Designing a minibinder against a DoxX-like protein

The target is a DoxX-like protein from Mycobacteriales, possibly one domain of the full protein. Its binding site is a largely helical surface, rich in valine and leucine, that also includes lysines, arginines and some loop residues.

Target sequence: MTVVGKRRGKKVAAVEKVVAGVASKNPTVIAVKTADSVLPRIIGFGIAGTGVAHFVRPELFESITKPAFPENTREWIYANGATETVIGLAIANRPTRLFGLVGLVGYVGFLGSRIASA

Starting binder, 79 residues: GLEVLTLQLADTAAEMDDEEESEKTLKVAEAFLNALDKYYGYKSGKASKKEVEEAIGYATGELLKAASEIAELRLKRAQ

Predicted complex (target, then binder):
């Protein structure tokens, strides 16, 4: 076993500890984690696809957007769509994935604060 | 929610070639695992809602810190 193999084994063990911790709380999530490199791309492109959908079919997003953004709802549909598209593509792209996850947390927090203030 | 975010952070750490970046990211994953632990404690009556909010706030702060440090490392290396 080489030094590289030992170091890779240590990182894999640490990652598996986190995965096991999640699975102990919610085993259903482990089925989503079956392919290590596929999950972030699926989630990233899914979010980006939802973002693009705001521009193609904005009428579908009015009922879910209006409670948080009662004024200028259509403009917010487009802004949220652009935000989700950028975030989703950043998550799907390996070098920017961490920064995409930062954006996602910030966006969800922003939406949560708007809903709480409504 | 928190489960998927925690797994995504762990996966991101595993995919990183740079050992420093991977280590910083893994610490964030561990912080979110702790927040997840508090969340399930809250559901079972062992933890308060405030403890969950504090754990999420802490983990979010660690995420921002790690992202800033990694961005700085990458910027320095590009110069």
């Amino acid at each position: 076993m080489t030094v590289v193999g030992k170091r890779r084994g240590k990182k894999v063990a640490a990652v598996e500890k986190v995965v096991a911790g999640v699975a102990s709380k919610n085993p259903t999530v482990i089925a989503v984690k079956t392919a290590d490199s596929v999950l972030p791309r699926i989630i990233g492109f899914g979010i980006a696809g939802t973002g693009v959908a705001h521009f193609v079919r904005p009428e579908l997003f009015e009922s879910i957007t209006k409670p948080a953004f009662p004024e200028n709802t259509r403009e917010w549909i487009y802004a949220n769509g652009a935000t989700e598209t950028v975030i989703g593509l950043a998550i799907a792209n390996r070098p920017t994935r961490l920064f995409g996850l930062v954006g996602l947390v910030g966006y969800v927090g922003f939406l949560g604060s708007r809903i709480a203030s409504a | 929610g928190l489960e998927v975010l925690t797994l995504q952070l762990a996966d991101t750490a595993a995919e990183m070639d740079d050992e420093e970046e991977s280590e910083k990211t893994l610490k964030v994953a561990e912080a979110f695992l702790n927040a997840l632990d508090k969340y399930y404690g809250y559901k079972s009556g062992k933890a308060s809602k405030k403890e969950v909010e504090e754990a999420i706030g802490y983990a979010t702060g660690e995420l921002l810190k790690a992202a800033s440090e990694i961005a700085e490392l990458r910027l320095k290396r590009a110069q």

The binder has three helices. Helix 1 reaches across the site, touching target V18, V22, P40, I43 and L101 and forming salt bridges with target K33 and R97. Helix 2 follows the target from A14 to K25, and helix 3 meets target P95, F99, V102 and V105. All structures here, and all gains, losses and neutral effects, are computational estimates rather than measurements. Substitutions always refer to the binder, and each design is built from and compared with the running best, initially the starting sequence.

V4I+T6K+A67S appears highly detrimental to predicted binding. Binder V4 grazes target I43, T6 rests against target V22, and A67 meets target F99, but the variant cannot be placed reliably. A charge beside valine and a hydroxyl beside phenylalanine may both suit these nonpolar surfaces poorly, though their effects cannot be separated.

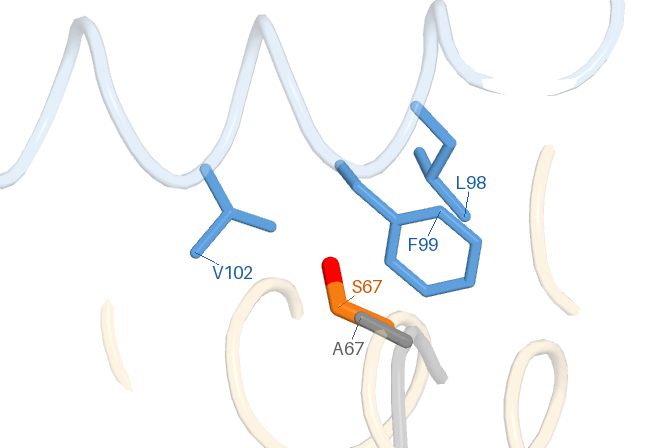
A67S near target L98, F99 and V102, with the variant laid onto the earlier pose, the old side chain gray, the new one orange and target residues blue. Each close-up shows one of several predicted models, with close polar atoms joined by dashes; the text follows the consensus of the predictions, so the two can differ.

Owing to E3L+T25L+A67V, the modelled complex weakens greatly, and no dependable arrangement emerges. Binder E3 touches target V22 and V29 and hydrogen-bonds to target N26, which a leucine side chain cannot do. Binder T25 only skims target L98, while valine at 67 may crowd target F99.

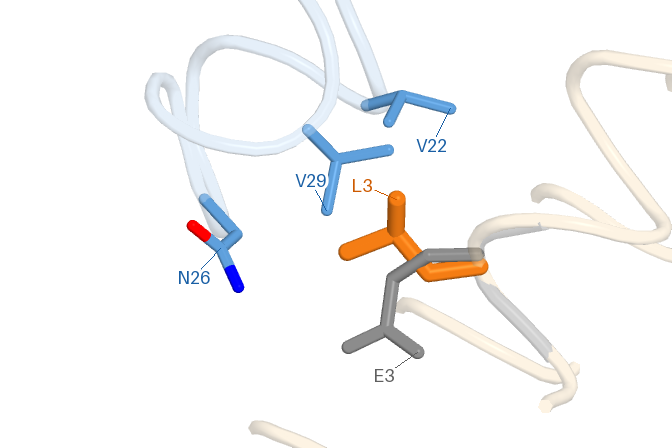
E3L beside target V22, N26 and V29.

In summary, E3I+L33A+L63M is a predicted setback. Binder I3 holds no steady contact, and A33 scarcely reaches the target where leucine covered its G21 and V22. Binder T6 and A10 also lose their packing. Since binder M63 retains target V102 and V105, the trouble probably lies around target V22.

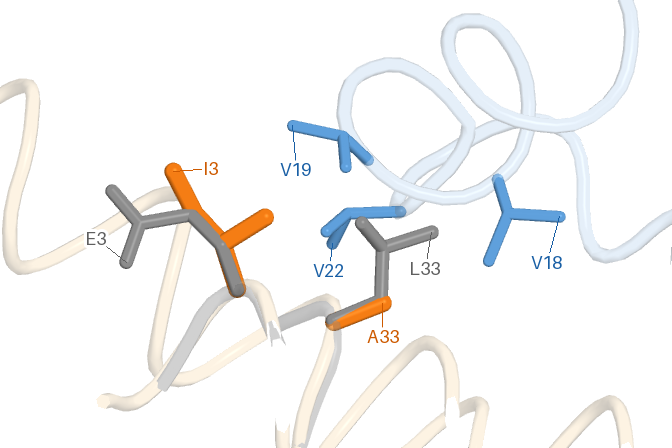
E3I and L33A near target V18, V19 and V22, with the old binder laid onto the new pose.

E15W+L26Q seems not to matter for predicted binding. Tryptophan lies against target R94, giving up a backbone hydrogen bond there and the salt bridge to target R97. Glutamine loses leucine's contact with target V15 but hydrogen-bonds to the backbone of target A14. Elsewhere, a new salt bridge from binder E30 to target K17 may help offset contacts lost by binder E3 and A14.

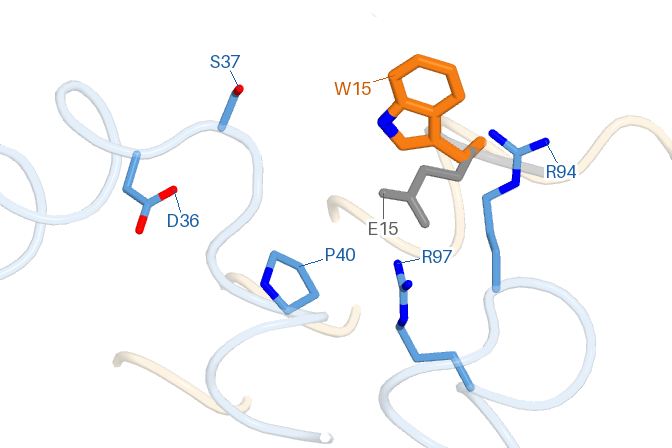
E15W among target D36, S37, P40, R94 and R97.

Variant D17Y+L64I+R74M is predicted to lower affinity sharply, with no trustworthy placement. Binder D17 and L64 have only marginal contacts to lose, whereas R74 hydrogen-bonds to the backbone of target P95. Methionine cannot donate that bond, which is one possible cause.

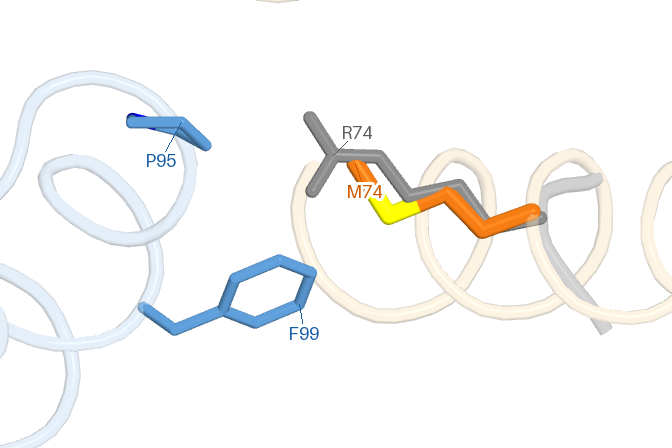
R74M beside target P95 and F99.

Engagement of the target by E3A+D11L+R74K wanes greatly in the prediction, leaving the binder's position uncertain. The first two substitutions remove the carboxylates that pair with target N26 and K33. Lysine keeps the charge at binder position 74 but may be too short to reach the backbone of target P95.

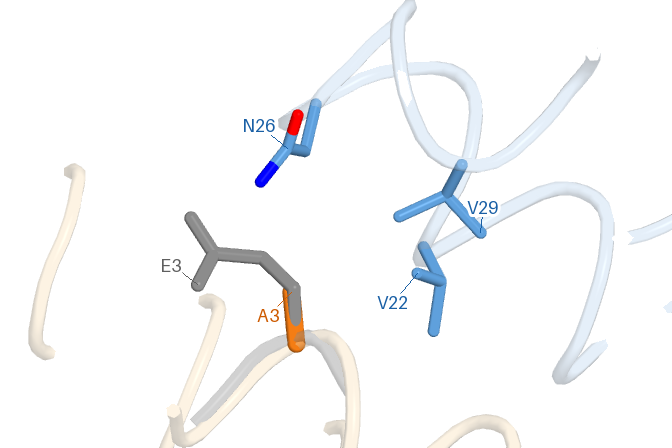
E3A near target V22, N26 and V29.

D37E+Y40H+L63M appears inconsequential for predicted binding. Binder E37 loses the salt bridge to target K25, although H40 still leans on that lysine, and binder M63 adds target L101 to its contacts. Binder S22 gains a hydrogen bond to target K11 as binder E3 loses its bond to target N26. These exchanges seem to cancel.

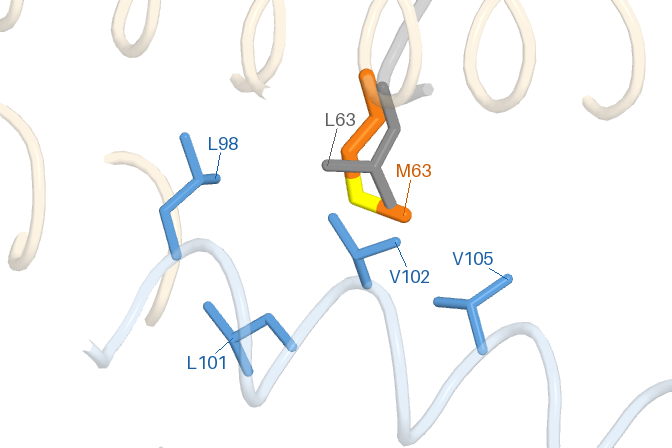
L63M among target L98, L101, V102 and V105.

With L9Y+A10G, the computed complex weakens severely and has no reliable geometry. Binder L9 normally touches target L101, and A10 touches target V18. Tyrosine may fit poorly in leucine's place, while glycine removes a contacting methyl group and tends to destabilize helices.

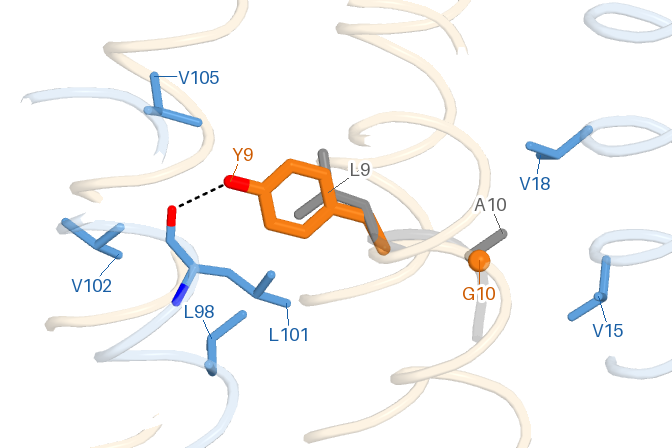
L9Y and A10G with target V15, V18, L98, L101, V102 and V105.

L9I+D17Y+A71I amounts to a predicted setback. Isoleucine at 9, which branches closer to the backbone than leucine, nearly loses target L101. Binder position 17 still only brushes target R94, and 71 still meets target F99. Poorer packing at 9 is a plausible cause, even though binder L63 picks up target L98.

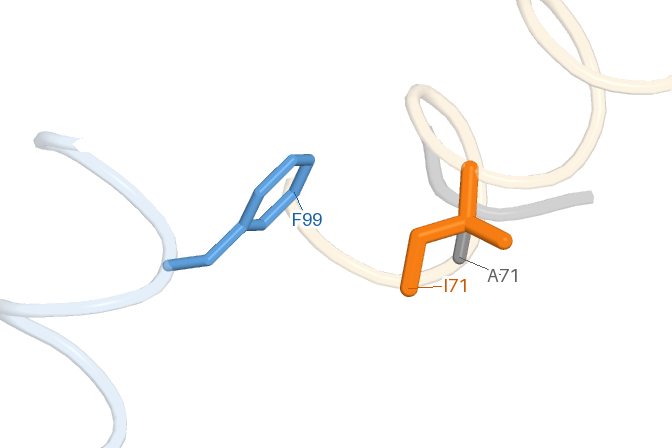
A71I beside target F99.

E15W+L33S+A67I seems to hurt predicted binding badly, and no convincing complex forms. E15W was tolerated in an earlier combination, so suspicion falls on the others. Serine withdraws nonpolar cover from target G21 and V22, and isoleucine adds bulk against target F99.

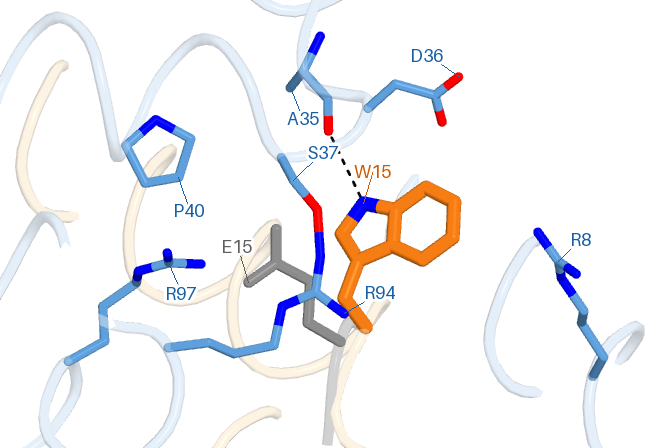
E15W with target R8, A35, D36, S37, P40, R94 and R97.

Variant Q8L+T60V is predicted to enhance affinity greatly. Leucine keeps glutamine's contacts with target P40, I43 and L101 and adds target L39. Valine settles against target V105, which threonine hardly reached, and binder D11 gains contact with target P40. Both substitutions replace a polar side chain with a similarly sized nonpolar one, probably easing burial against this hydrophobic surface. Neither is tested alone, and both carry forward in the new running best.

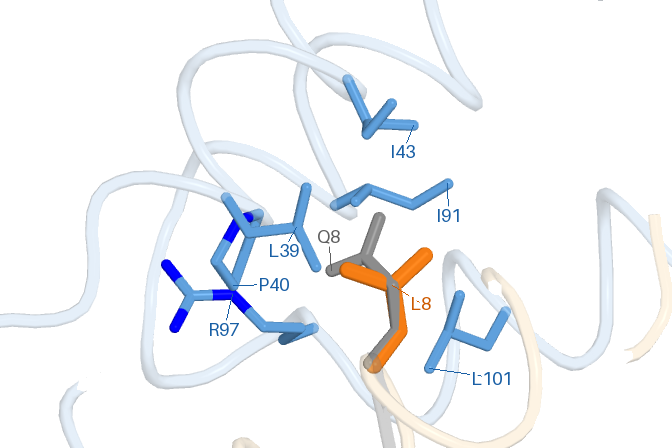
Q8L among target L39, P40, I43, I91, R97 and L101.

Modelled engagement by D11Q+E15D+E19P intensifies. In the running best, binder D11 hydrogen-bonds to target S37. Glutamine instead bonds to the backbone of target T34 and D36 and lies along both, while keeping target P40. Its longer side chain can donate hydrogen bonds, which may suit this loop's backbone. Binder D15 keeps the salt bridge to target R97 and the backbone bond to target R94, but loses the salt bridge E15 also makes with R94. Proline sits against target R7, which glutamate only grazed. All three carry forward in the new running best.

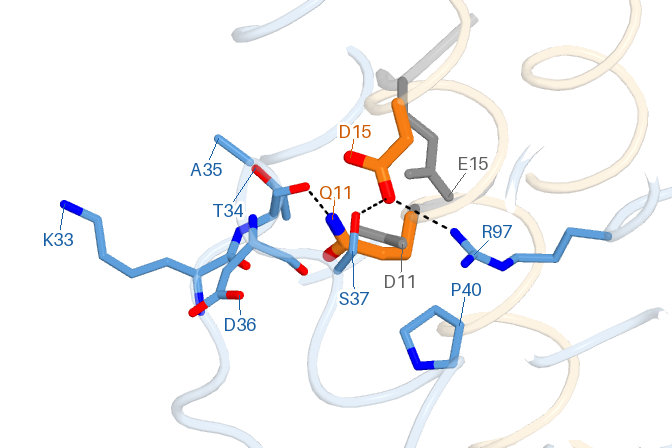
D11Q and E15D near target K33 through S37, P40 and R97.

A10V+T12N+R74A appears very damaging to predicted binding, and the variant finds no credible placement. Valine enlarges the side chain facing target V18, asparagine puts a more polar group against target R97 and L98, and alanine cannot bond to the backbone of target P95. Any of these could contribute.

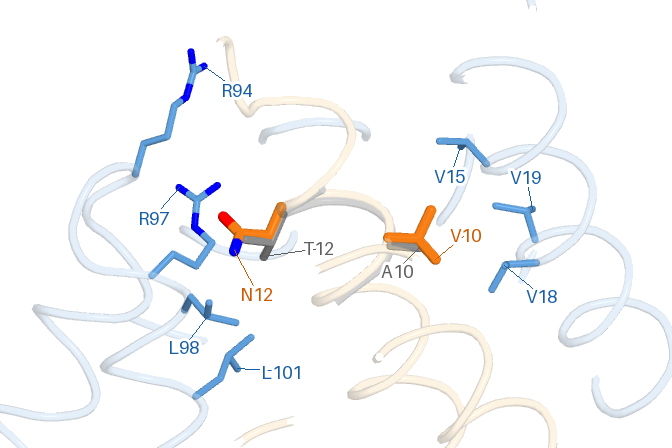
T12N and A10V with target V15, V18, V19, R94, R97, L98 and L101.

Owing to L64M+A67L, the predicted complex weakens. Both larger side chains now lie against target V102, and binder L67 retains target F99. However, binder A71 loses F99 and binder Q11 loses its bond to target T34. Added bulk may improve local packing while disturbing the fit elsewhere.

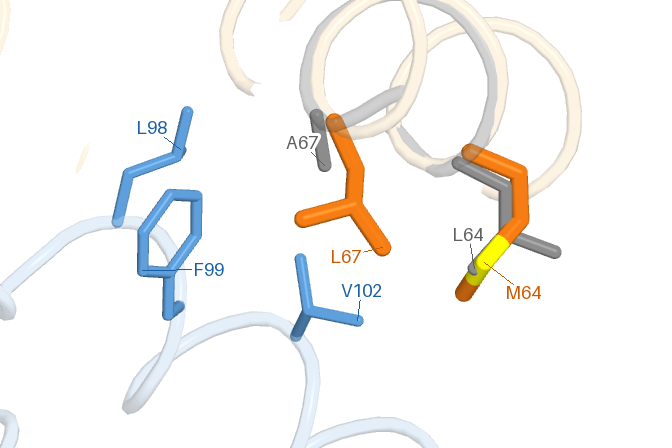
A67L and L64M beside target L98, F99 and V102.

The computed verdict on L9I+R74Y is a setback. Tyrosine preserves the bond to the backbone of target P95 and adds contact with target F99, but isoleucine again nearly lets go of target L101. That recurring loss suggests leucine's shape matters at binder position 9, although L9I is not isolated.

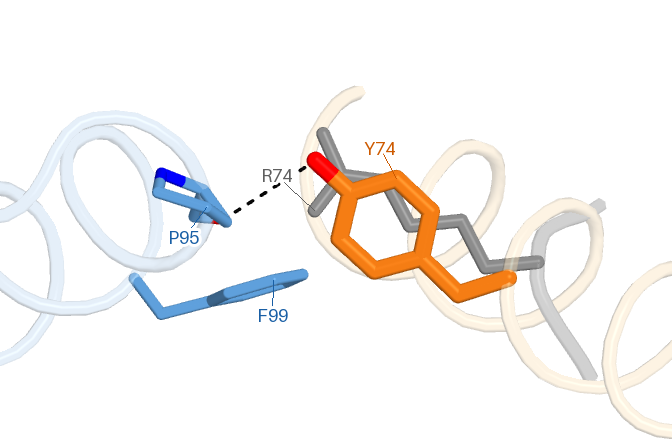
R74Y with target P95 and F99.

T6E+L63V+A71L seems to hurt modelled binding severely. Binder position 6 shifts from target V22 to V18, while 71 stays on target F99. The shorter valine at 63 loses target V105 and scarcely reaches target V102, and binder V60 loses V105 too. Uncovering this patch may be costly, as may placing glutamate against a valine.

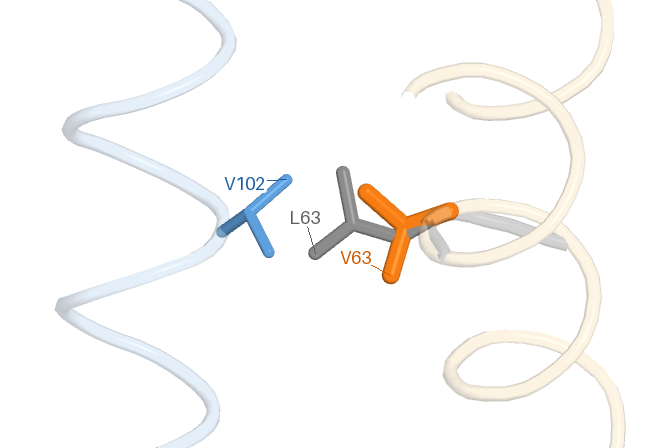
L63V near target V102, with the old binder laid onto the new pose.

Variant A14K+L63I is expected to preserve affinity. Lysine keeps the backbone bond to target K11 and the contact with target V15, and adds target A35. Isoleucine retains target V102 and trades target V105 for L98 and L101. Losses at binder Q11 and T12 may offset the additions, and the running best stands.

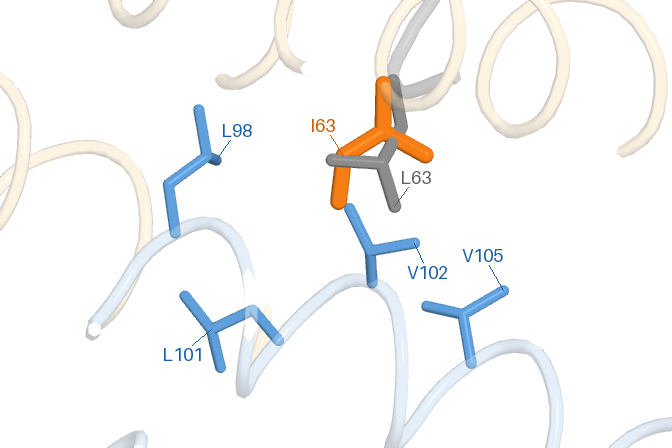
L63I among target L98, L101, V102 and V105.

Predicted engagement by A10F+D17Y persists about unchanged, although the binder shifts. Phenylalanine only skims target V18, and tyrosine replaces a salt bridge to target R94 with a hydrogen bond and packing. Binder T6 and L7 leave target V22, while binder D15 bonds to the backbone of target S37 but nears the like-charged target D36. The bulk seems to be accommodated by repositioning, and neither substitution is kept.

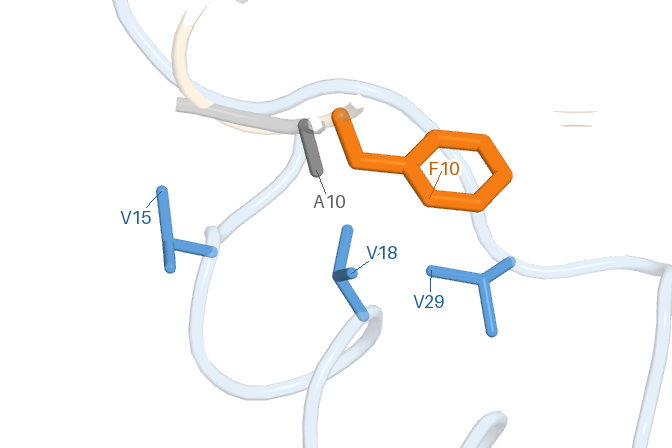
A10F near target V15, V18 and V29.

The overall best design is Q8L+D11Q+E15D+E19P+T60V. It is predicted to bind far better than the start, and its interface is modelled with confidence.

Final sequence: GLEVLTLLLAQTAADMDDPEESEKTLKVAEAFLNALDKYYGYKSGKASKKEVEEAIGYAVGELLKAASEIAELRLKRAQ

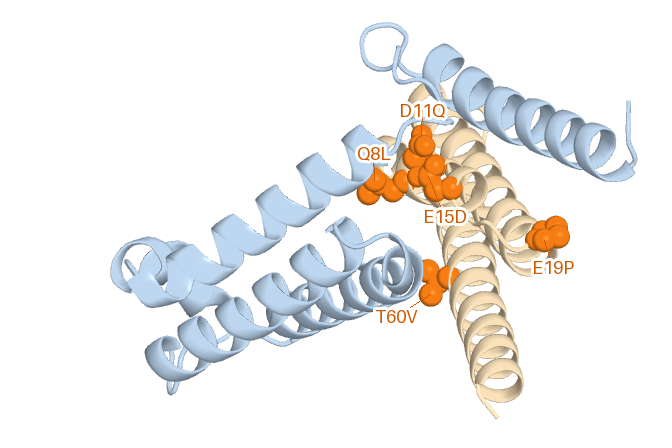
The final complex, with the target pale blue, the binder pale orange and side chains that differ from the start as orange spheres.

The predictions favor nonpolar side chains of fitting shape on this target's hydrophobic surface: binder L8 against target L39, P40, I43 and L101, binder L9 against target L101, binder V60 against target V105, and binder L33 against target G21 and V22. Binder position 63 appears to accept leucine, methionine or isoleucine, whereas valine seems too short. Alanine is favored at binder positions 67 and 71, facing target F99.

Among polar contacts, the predictions favor binder Q11 along the backbone of target T34 and D36, an acidic residue at binder 15 for target R97, and binder R74 for the backbone of target P95. Because substitutions always come in groups, these individual preferences remain inferences. They argue against shrinking binder L33, swapping L9 for isoleucine, enlarging A67 or A71, putting a charge at position 6, or making E3 nonpolar.